Client: Which surface of the target does my nanobody cover? The target is the C-terminal domain of a bacterial Spo0A-type protein: MNTEQLLRSLSATGNLKGFRYAVHMIELAEQDPTAVTKVTKYLYPETARHFNVSPSVVERNLRTVIHICWSRGNREFFDEVAGTRLTYQPTNGMFLDMAAAFLRRREA

My starting nanobody is: DVQLQASGGGSVQAGGSLRLSCVASQNISSLISMGWYRQVPGSQRERVALIVDAFIRYAGSVEGRFTISRDNAKNSIYLQMNNLKPEDSAVYYCRANLGGDYWGQGTQVTVSS

Modelled complex:
Amino acid sequence: MNTEQLLRSLSATGNLKGFRYAVHMIELAEQDPTAVTKVTKYLYPETARHFNVSPSVVERNLRTVIHICWSRGNREFFDEVAGTRLTYQPTNGMFLDMAAAFLRRREA
Amino acid sequence: DVQLQASGGGSVQAGGSLRLSCVASQNISSLISMGWYRQVPGSQRERVALIVDAFIRYAGSVEGRFTISRDNAKNSIYLQMNNLKPEDSAVYYCRANLGGDYWGQGTQVTVSS
């Protein structure tokens, strides 16, 4: 399962602006687990530069993707990706961390 | 709308095996969450097995005895149930999450001691 497949399994679609931003940031976090400790200083600016948008656009559109996954997706699979039962919608940083960790666990 | 048809239930003695089948009326992407659930009268449905692409999860009470599988060519998922116990007796349902829950009609499994 790759990053795009994971997001689609969580009910995100490719027509969301934040879909490509989320893919980029999850892949960066997959390669470097410390990236999620530098979300505002690294992940948003790097993604913003990559897609020629502002960091605030990246942050806002990522939040929208996460909200869609949380409210319209399969909560049972969302909890499996998180590795625990979630009681609140995860923050942007939490989502990126848990998605990257899930994909590292699933590498064969 | 997707229709799910579960079959393969029946009566067996403890230690026996059954194979449940769930056929979808159309192709369902392997990225769509599908699973098997069971319900005893008076209780909530409980998840027995979940499959999403290559990711598989079992309930602890059935791990090692039950195997979920998917055959995309037949639009089907299966549940191989081995070493059945009386506590496995329930109505078994298949489920697909296509932006909402779609449930098959149940198939009764009865395990006698």

Consultant: It covers a mostly helical patch, where the target's Phe77 and Phe102 lie among polar and charged residues such as Asn74, Glu76, Glu80 and Arg106. Every structure and binding outcome here is a computed prediction, not a laboratory measurement. Numbering is sequential along each chain, rather than by an antibody scheme. Each mutant is compared with the baseline, the best design so far.

Client: The binder's Arg57, in CDR2, lies against the target's Glu80 and forms a salt bridge with it. Does R57V increase binding, decrease it or leave it unchanged?

Consultant: Predicted binding decreases, and the mutant has no reliable pose. Valine offers a carboxylate neither charge nor a hydrogen bond, which probably explains the loss.

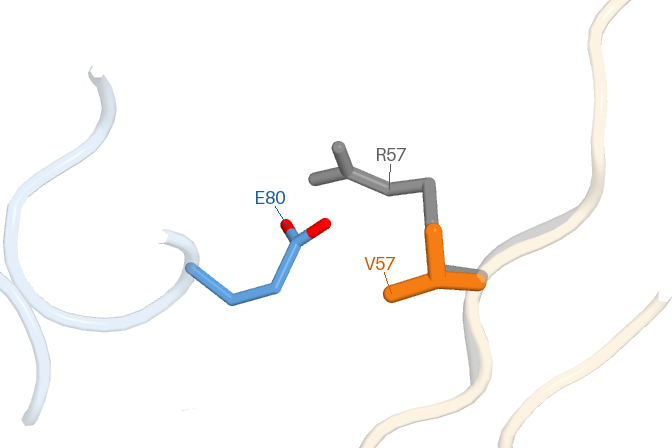
R57V is overlaid on the baseline pose near Glu80, with the old side chain gray, the new one orange and target residues blue. Dashes in these pictures mark polar contacts in a single prediction; the text follows the consensus of the predictions, so the two can differ.

Client: In CDR1, Ser33 hydrogen-bonds to the target's Asn74, while Asp53 in CDR2 grazes its Met1. I need something at least as good as the baseline. Does S33P/D53N clear that bar?

Consultant: Yes, it is predicted to surpass it and becomes the baseline. Pro33 rests against Asn74 and Phe77, and Asn53 brushes Met1 and Gln5. The binder's Leu50 also gains contact with Phe77, and its Val52 with Met1. Closer nonpolar packing may be the reason, but this mutant alone cannot separate the two replacements.

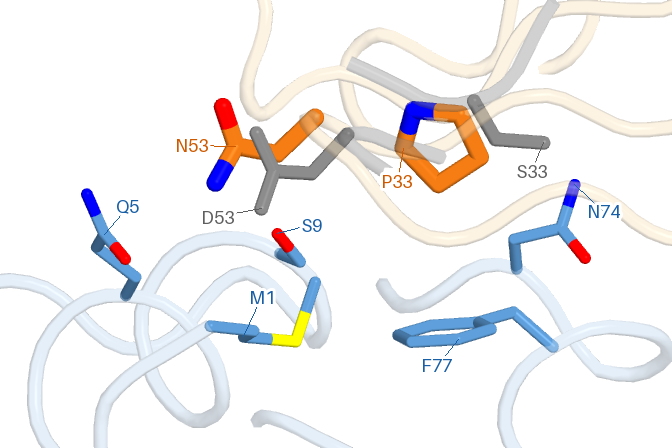
S33P/D53N is shown with the target's Met1, Gln5, Asn74 and Phe77.

Client: Phe55 in CDR2 nestles among the target's Phe77, Glu80, Phe102 and Arg106. Does F55Q reduce binding?

Consultant: Yes, sharply in the prediction, with no dependable pose. A flexible, polar amide is probably a poor substitute for a flat ring beside the target's phenylalanines.

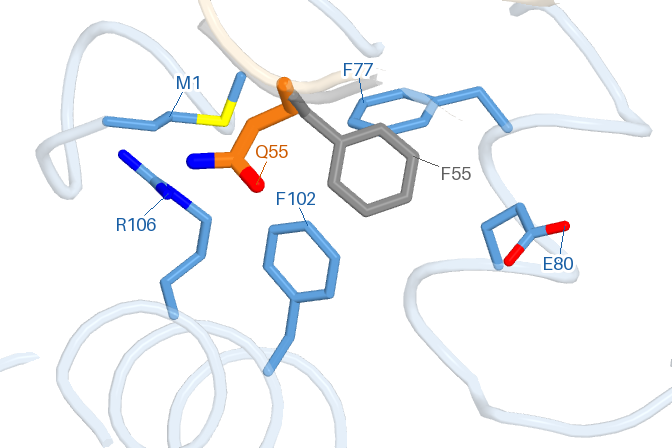
F55Q is laid onto the baseline pose among the target's Phe77, Glu80, Phe102 and Arg106.

Client: Leu50, also in CDR2, leans on the target's Phe77. Does L50V gain or lose affinity?

Consultant: It loses a great deal of predicted affinity, and its placement is uncertain. Valine is still hydrophobic, but it is shorter and may not reach the ring.

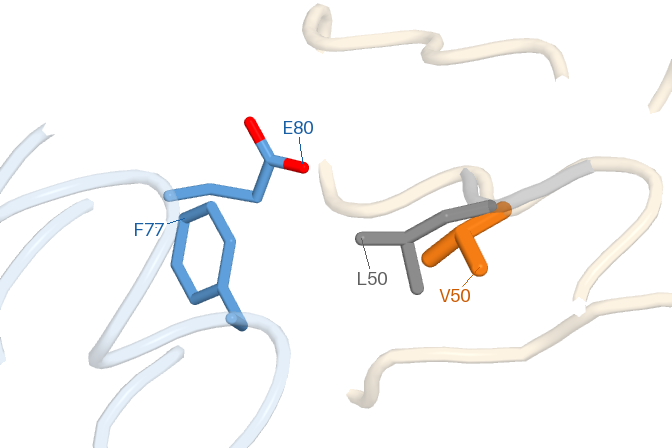
L50V is overlaid on the baseline pose beside the target's Phe77 and Glu80.

Client: Ala54 in CDR2 only skims the target's Arg106. How would you classify the effect of A54L?

Consultant: As a decrease in computed binding, without a trustworthy pose. My inference is that a bulky, greasy group is unwelcome beside that charged arginine.

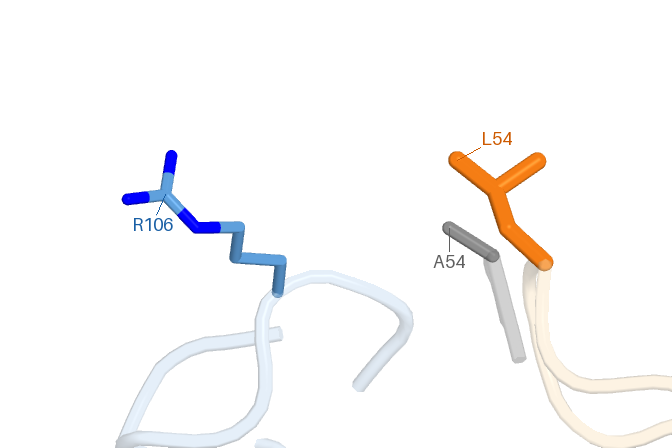
A54L is shown next to the target's Arg106.

Client: Val52 in CDR2 sits against the target's Met1 and Phe77. Is V52L at least as good as the baseline?

Consultant: No, it is predicted to fall far short, and no convincing complex emerges. Leucine is longer and branches farther from the backbone, so it may crowd a space that valine fits.

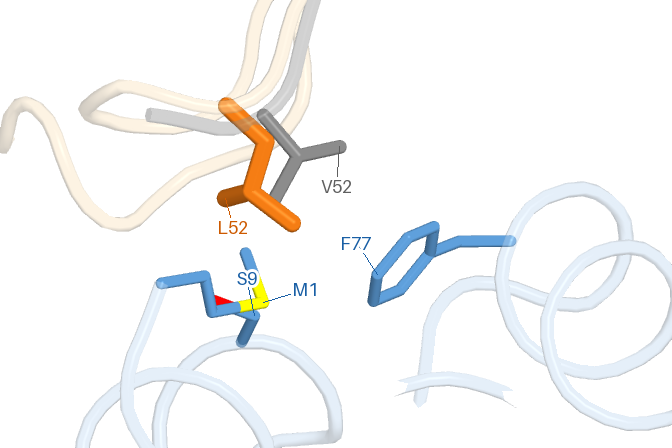
V52L is shown with the target's Met1, Ser9 and Phe77.

Client: Pro33 touches the target's Asn74 and Phe77. Does going back with P33S, while keeping Asn53, weaken binding?

Consultant: Yes, modelled binding drops. Ser33 lies against Asn74 and restores the hydrogen bond, but no longer touches Phe77. The Leu50 contact with Phe77 and the Val52 contact with Met1 disappear too. This isolates a benefit from proline, whose rigid ring seems to help the neighboring side chains seat.

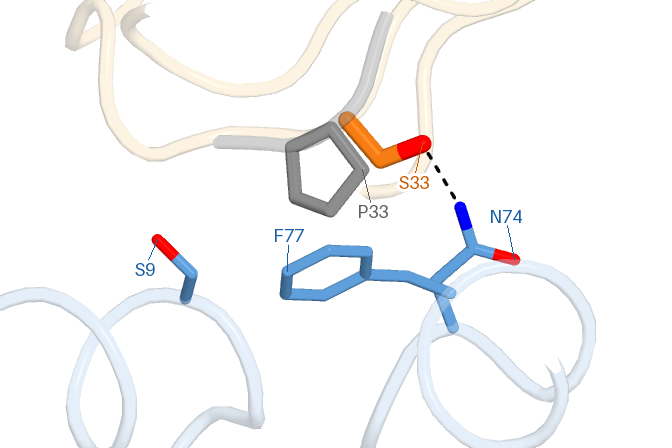
P33S is shown with the target's Ser9, Asn74 and Phe77.

Client: Back to Ala54 and its faint contact with the target's Arg106. Does affinity rise or fall with A54D?

Consultant: Predicted affinity rises greatly, and this mutant is the new baseline. Asp54 forms a salt bridge and a backbone hydrogen bond with Arg106. It also presses against Met1 and hydrogen-bonds to that residue's backbone, although Val52 loses its own Met1 contact. A short, acidic side chain apparently suits this positive edge of the site.

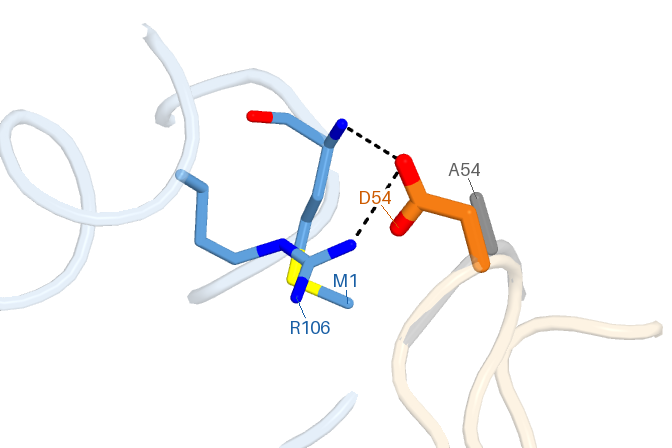
A54D is shown with the target's Met1 and Arg106.

Client: Phe55 also touches the target's Arg106, along with Phe77, Glu80 and Phe102. Is binding increased, decreased or unchanged by F55E?

Consultant: Greatly decreased, the prediction says, with no settled pose. Glutamate gives up the aromatic packing and could be repelled by Glu80, so a nearby arginine does not seem enough to justify an acid.

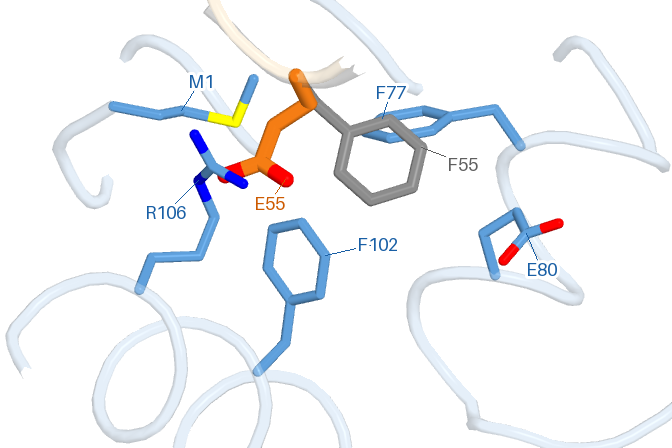
F55E is laid onto the baseline pose among the target's Phe77, Glu80, Phe102 and Arg106.

Client: Returning to Leu50, which rests on the target's Phe77, does L50Q meet the baseline's standard?

Consultant: No, its expected binding is far weaker, and it cannot be placed with confidence. Glutamine has the length that valine lacks, but a polar tip. Together, the two mutants suggest that this position needs both reach and hydrophobicity.

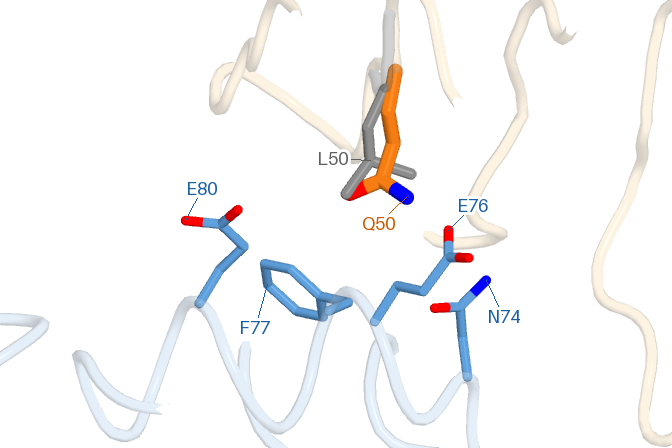
L50Q is overlaid on the baseline pose near the target's Asn74, Glu76, Phe77 and Glu80.

Client: Arg57 still has its salt bridge to the target's Glu80. Does R57S reduce binding?

Consultant: No, predicted binding holds at about the same level, and the baseline keeps arginine. Ser57 hydrogen-bonds to Glu80. Val52 regains Met1, while the binder's framework Arg47 loses its salt bridge to the target's Glu76. Given the valine result, a polar partner for Glu80 seems to matter more than a positive charge.

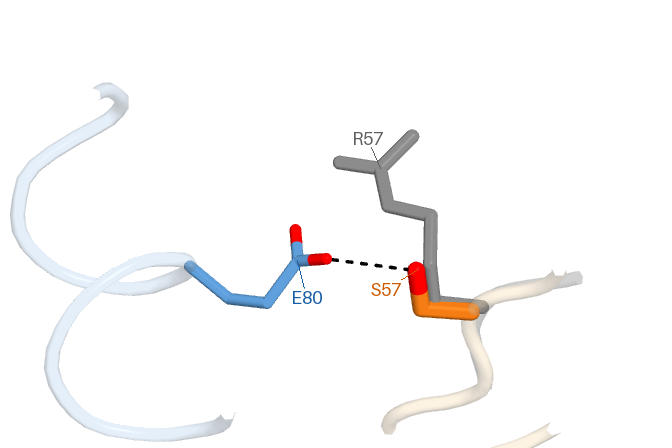
R57S is shown beside the target's Glu80.

Client: In CDR3, Asn97 lies against the target's Asn74. Does N97F gain or lose affinity?

Consultant: It gains substantially in computed affinity and takes over as the baseline. Phe97 spreads across Arg72, Gly73 and Asn74. Glycine has no side chain, so it probably leaves room for a broad ring to lie close to the target's backbone.

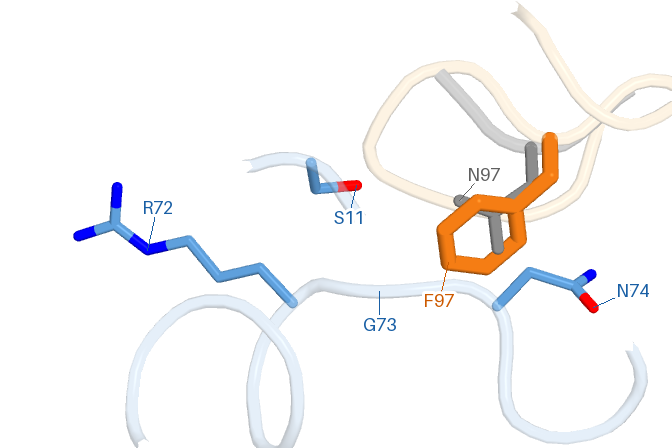
N97F is shown with the target's Ser11, Arg72, Gly73 and Asn74.

Client: In this baseline, Val52 touches the target's Met1 and Phe77, and Phe97 covers Arg72 through Asn74. How do you classify V52I/F97S?

Consultant: As a large predicted decrease, with no reliable pose. Serine removes the ring's broad surface, and isoleucine may crowd position 52, as leucine perhaps does. Because the replacements come together, neither can be assigned the loss.

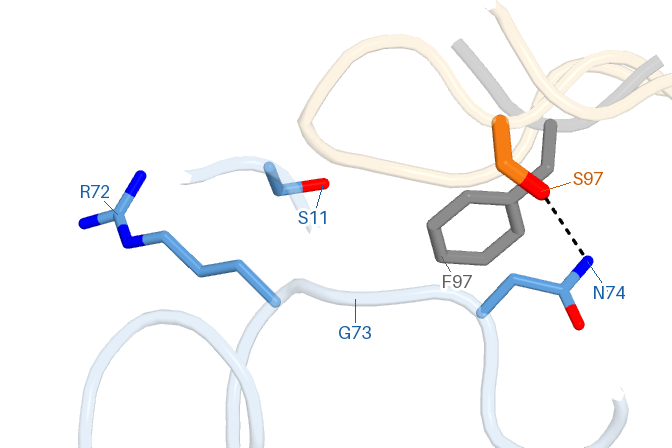
The F97S replacement is shown with the target's Ser11, Arg72, Gly73 and Asn74.

Client: Asp54 engages the target's Met1 and Arg106 through packing, hydrogen bonds and a salt bridge. Does D54G at least match the baseline?

Consultant: No, it falls short in the prediction. Gly54 keeps the backbone hydrogen bond to Arg106, but the salt bridge and the Met1 contacts are gone. That suggests the aspartate side chain contributes beyond what the backbone supplies.

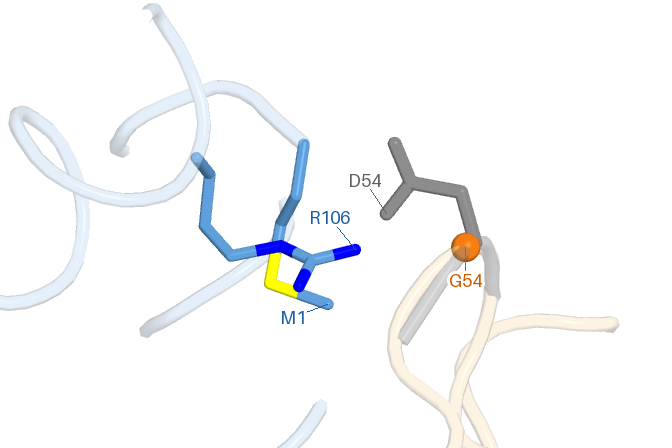
D54G is shown with the target's Met1 and Arg106.

Client: Leu50 remains against the target's Phe77. Does L50F cost any binding?

Consultant: No, modelled binding is about the same, so leucine stays. Phe50 keeps the Phe77 contact and also reaches Glu76. This fits a need for a sufficiently large hydrophobic side chain, with no evident reward for extra bulk.

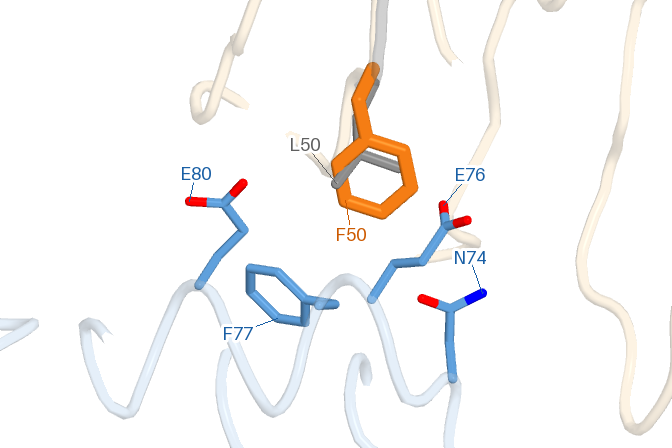
L50F is shown with the target's Asn74, Glu76, Phe77 and Glu80.

Client: Asn53 makes only glancing contact with the target's Met1 and Gln5. Does N53S gain or lose affinity?

Consultant: Neither; expected affinity is essentially unchanged, and Asn53 is retained. Ser53 just brushes Met1. The position appears peripheral enough for either small polar residue to serve.

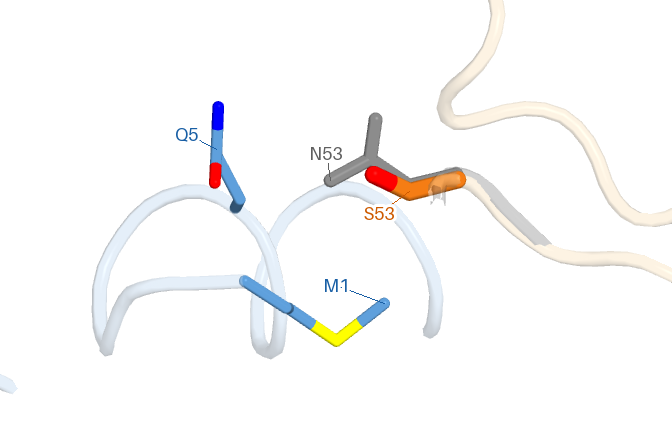
N53S is shown with the target's Met1 and Gln5.

Client: With Asp54 linking the target's Met1 and Arg106, does D54L move binding up, down or not at all?

Consultant: Down, by a wide predicted margin. Leu54 makes no persistent contact with the target, lacking even the backbone hydrogen bond that glycine keeps. Leucine resembles aspartate in shape, so the carboxylate's chemistry is probably what counts.

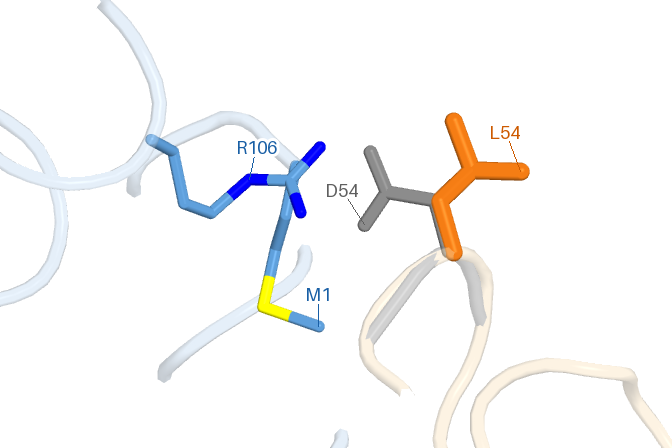
D54L is shown with the target's Met1 and Arg106.

Client: Pro33 now rests on the target's Asn74. Does P33K clear the bar set by the baseline?

Consultant: No, it is predicted to bind far more weakly, and its pose is unresolved. A long, charged lysine may not fit where the compact ring sits, and it gives up proline's restraint on the backbone.

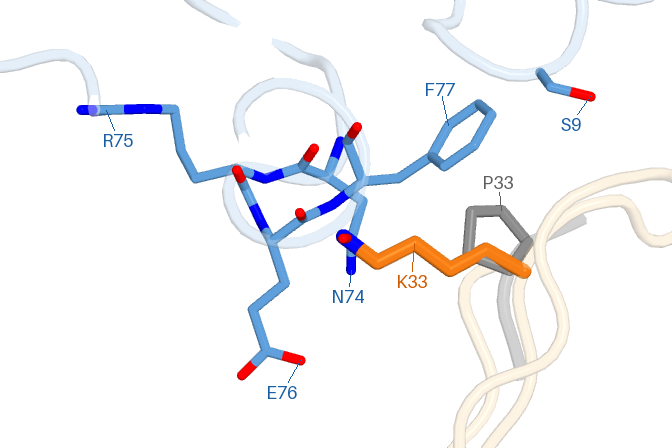
P33K is laid onto the baseline pose near the target's Asn74, Arg75, Glu76 and Phe77.

Client: Phe55 still sits among the target's Phe77, Glu80, Phe102 and Arg106. Does F55L reduce binding?

Consultant: Yes, computed binding falls steeply, with no credible pose. Since leucine fares poorly alongside glutamine and glutamate, hydrophobicity alone seems insufficient. The size and flat face of the aromatic ring are probably what this spot needs.

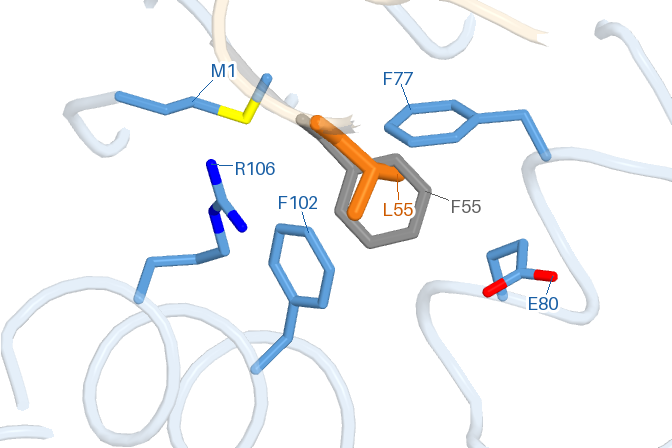
F55L is shown with the target's Phe77, Glu80, Phe102 and Arg106.

Client: Which design comes out best overall?

Consultant: The one carrying S33P/D53N/A54D/N97F. It is predicted to bind far better than the starting nanobody, with a confidently modelled interface. Its sequence is: DVQLQASGGGSVQAGGSLRLSCVASQNISSLIPMGWYRQVPGSQRERVALIVNDFIRYAGSVEGRFTISRDNAKNSIYLQMNNLKPEDSAVYYCRAFLGGDYWGQGTQVTVSS

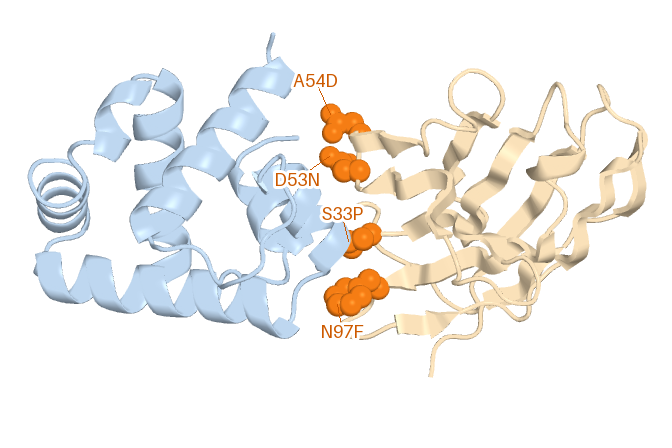
The final complex shows the target in pale blue and the binder in pale orange, with side chains that differ from the start as orange spheres.

Client: So what does this target want from a binder?

Consultant: The predictions favor a closely fitted hydrophobic core around the target's Phe77. On the binder, that means phenylalanine at 55, valine at 52, and leucine or phenylalanine at 50. Proline at 33 rests against the target's Asn74, and phenylalanine at 97 covers Arg72 through Asn74.

Around that core, they favor matched polar partners: aspartate at 54 for the target's Arg106 and Met1, and arginine or serine at 57 for its Glu80. Position 53 accepts asparagine or serine. The binder's Tyr37, Arg47 and Arg95 engage the target's Glu76, and its Leu31 contacts Gln5, Arg8 and Ser9, but no mutant tests their importance.

The predictions argue against losing the ring at 55, shortening 50 or making it polar, and putting leucine at 52. They also disfavor serine or lysine at 33, leucine or glycine at 54, and valine at 57.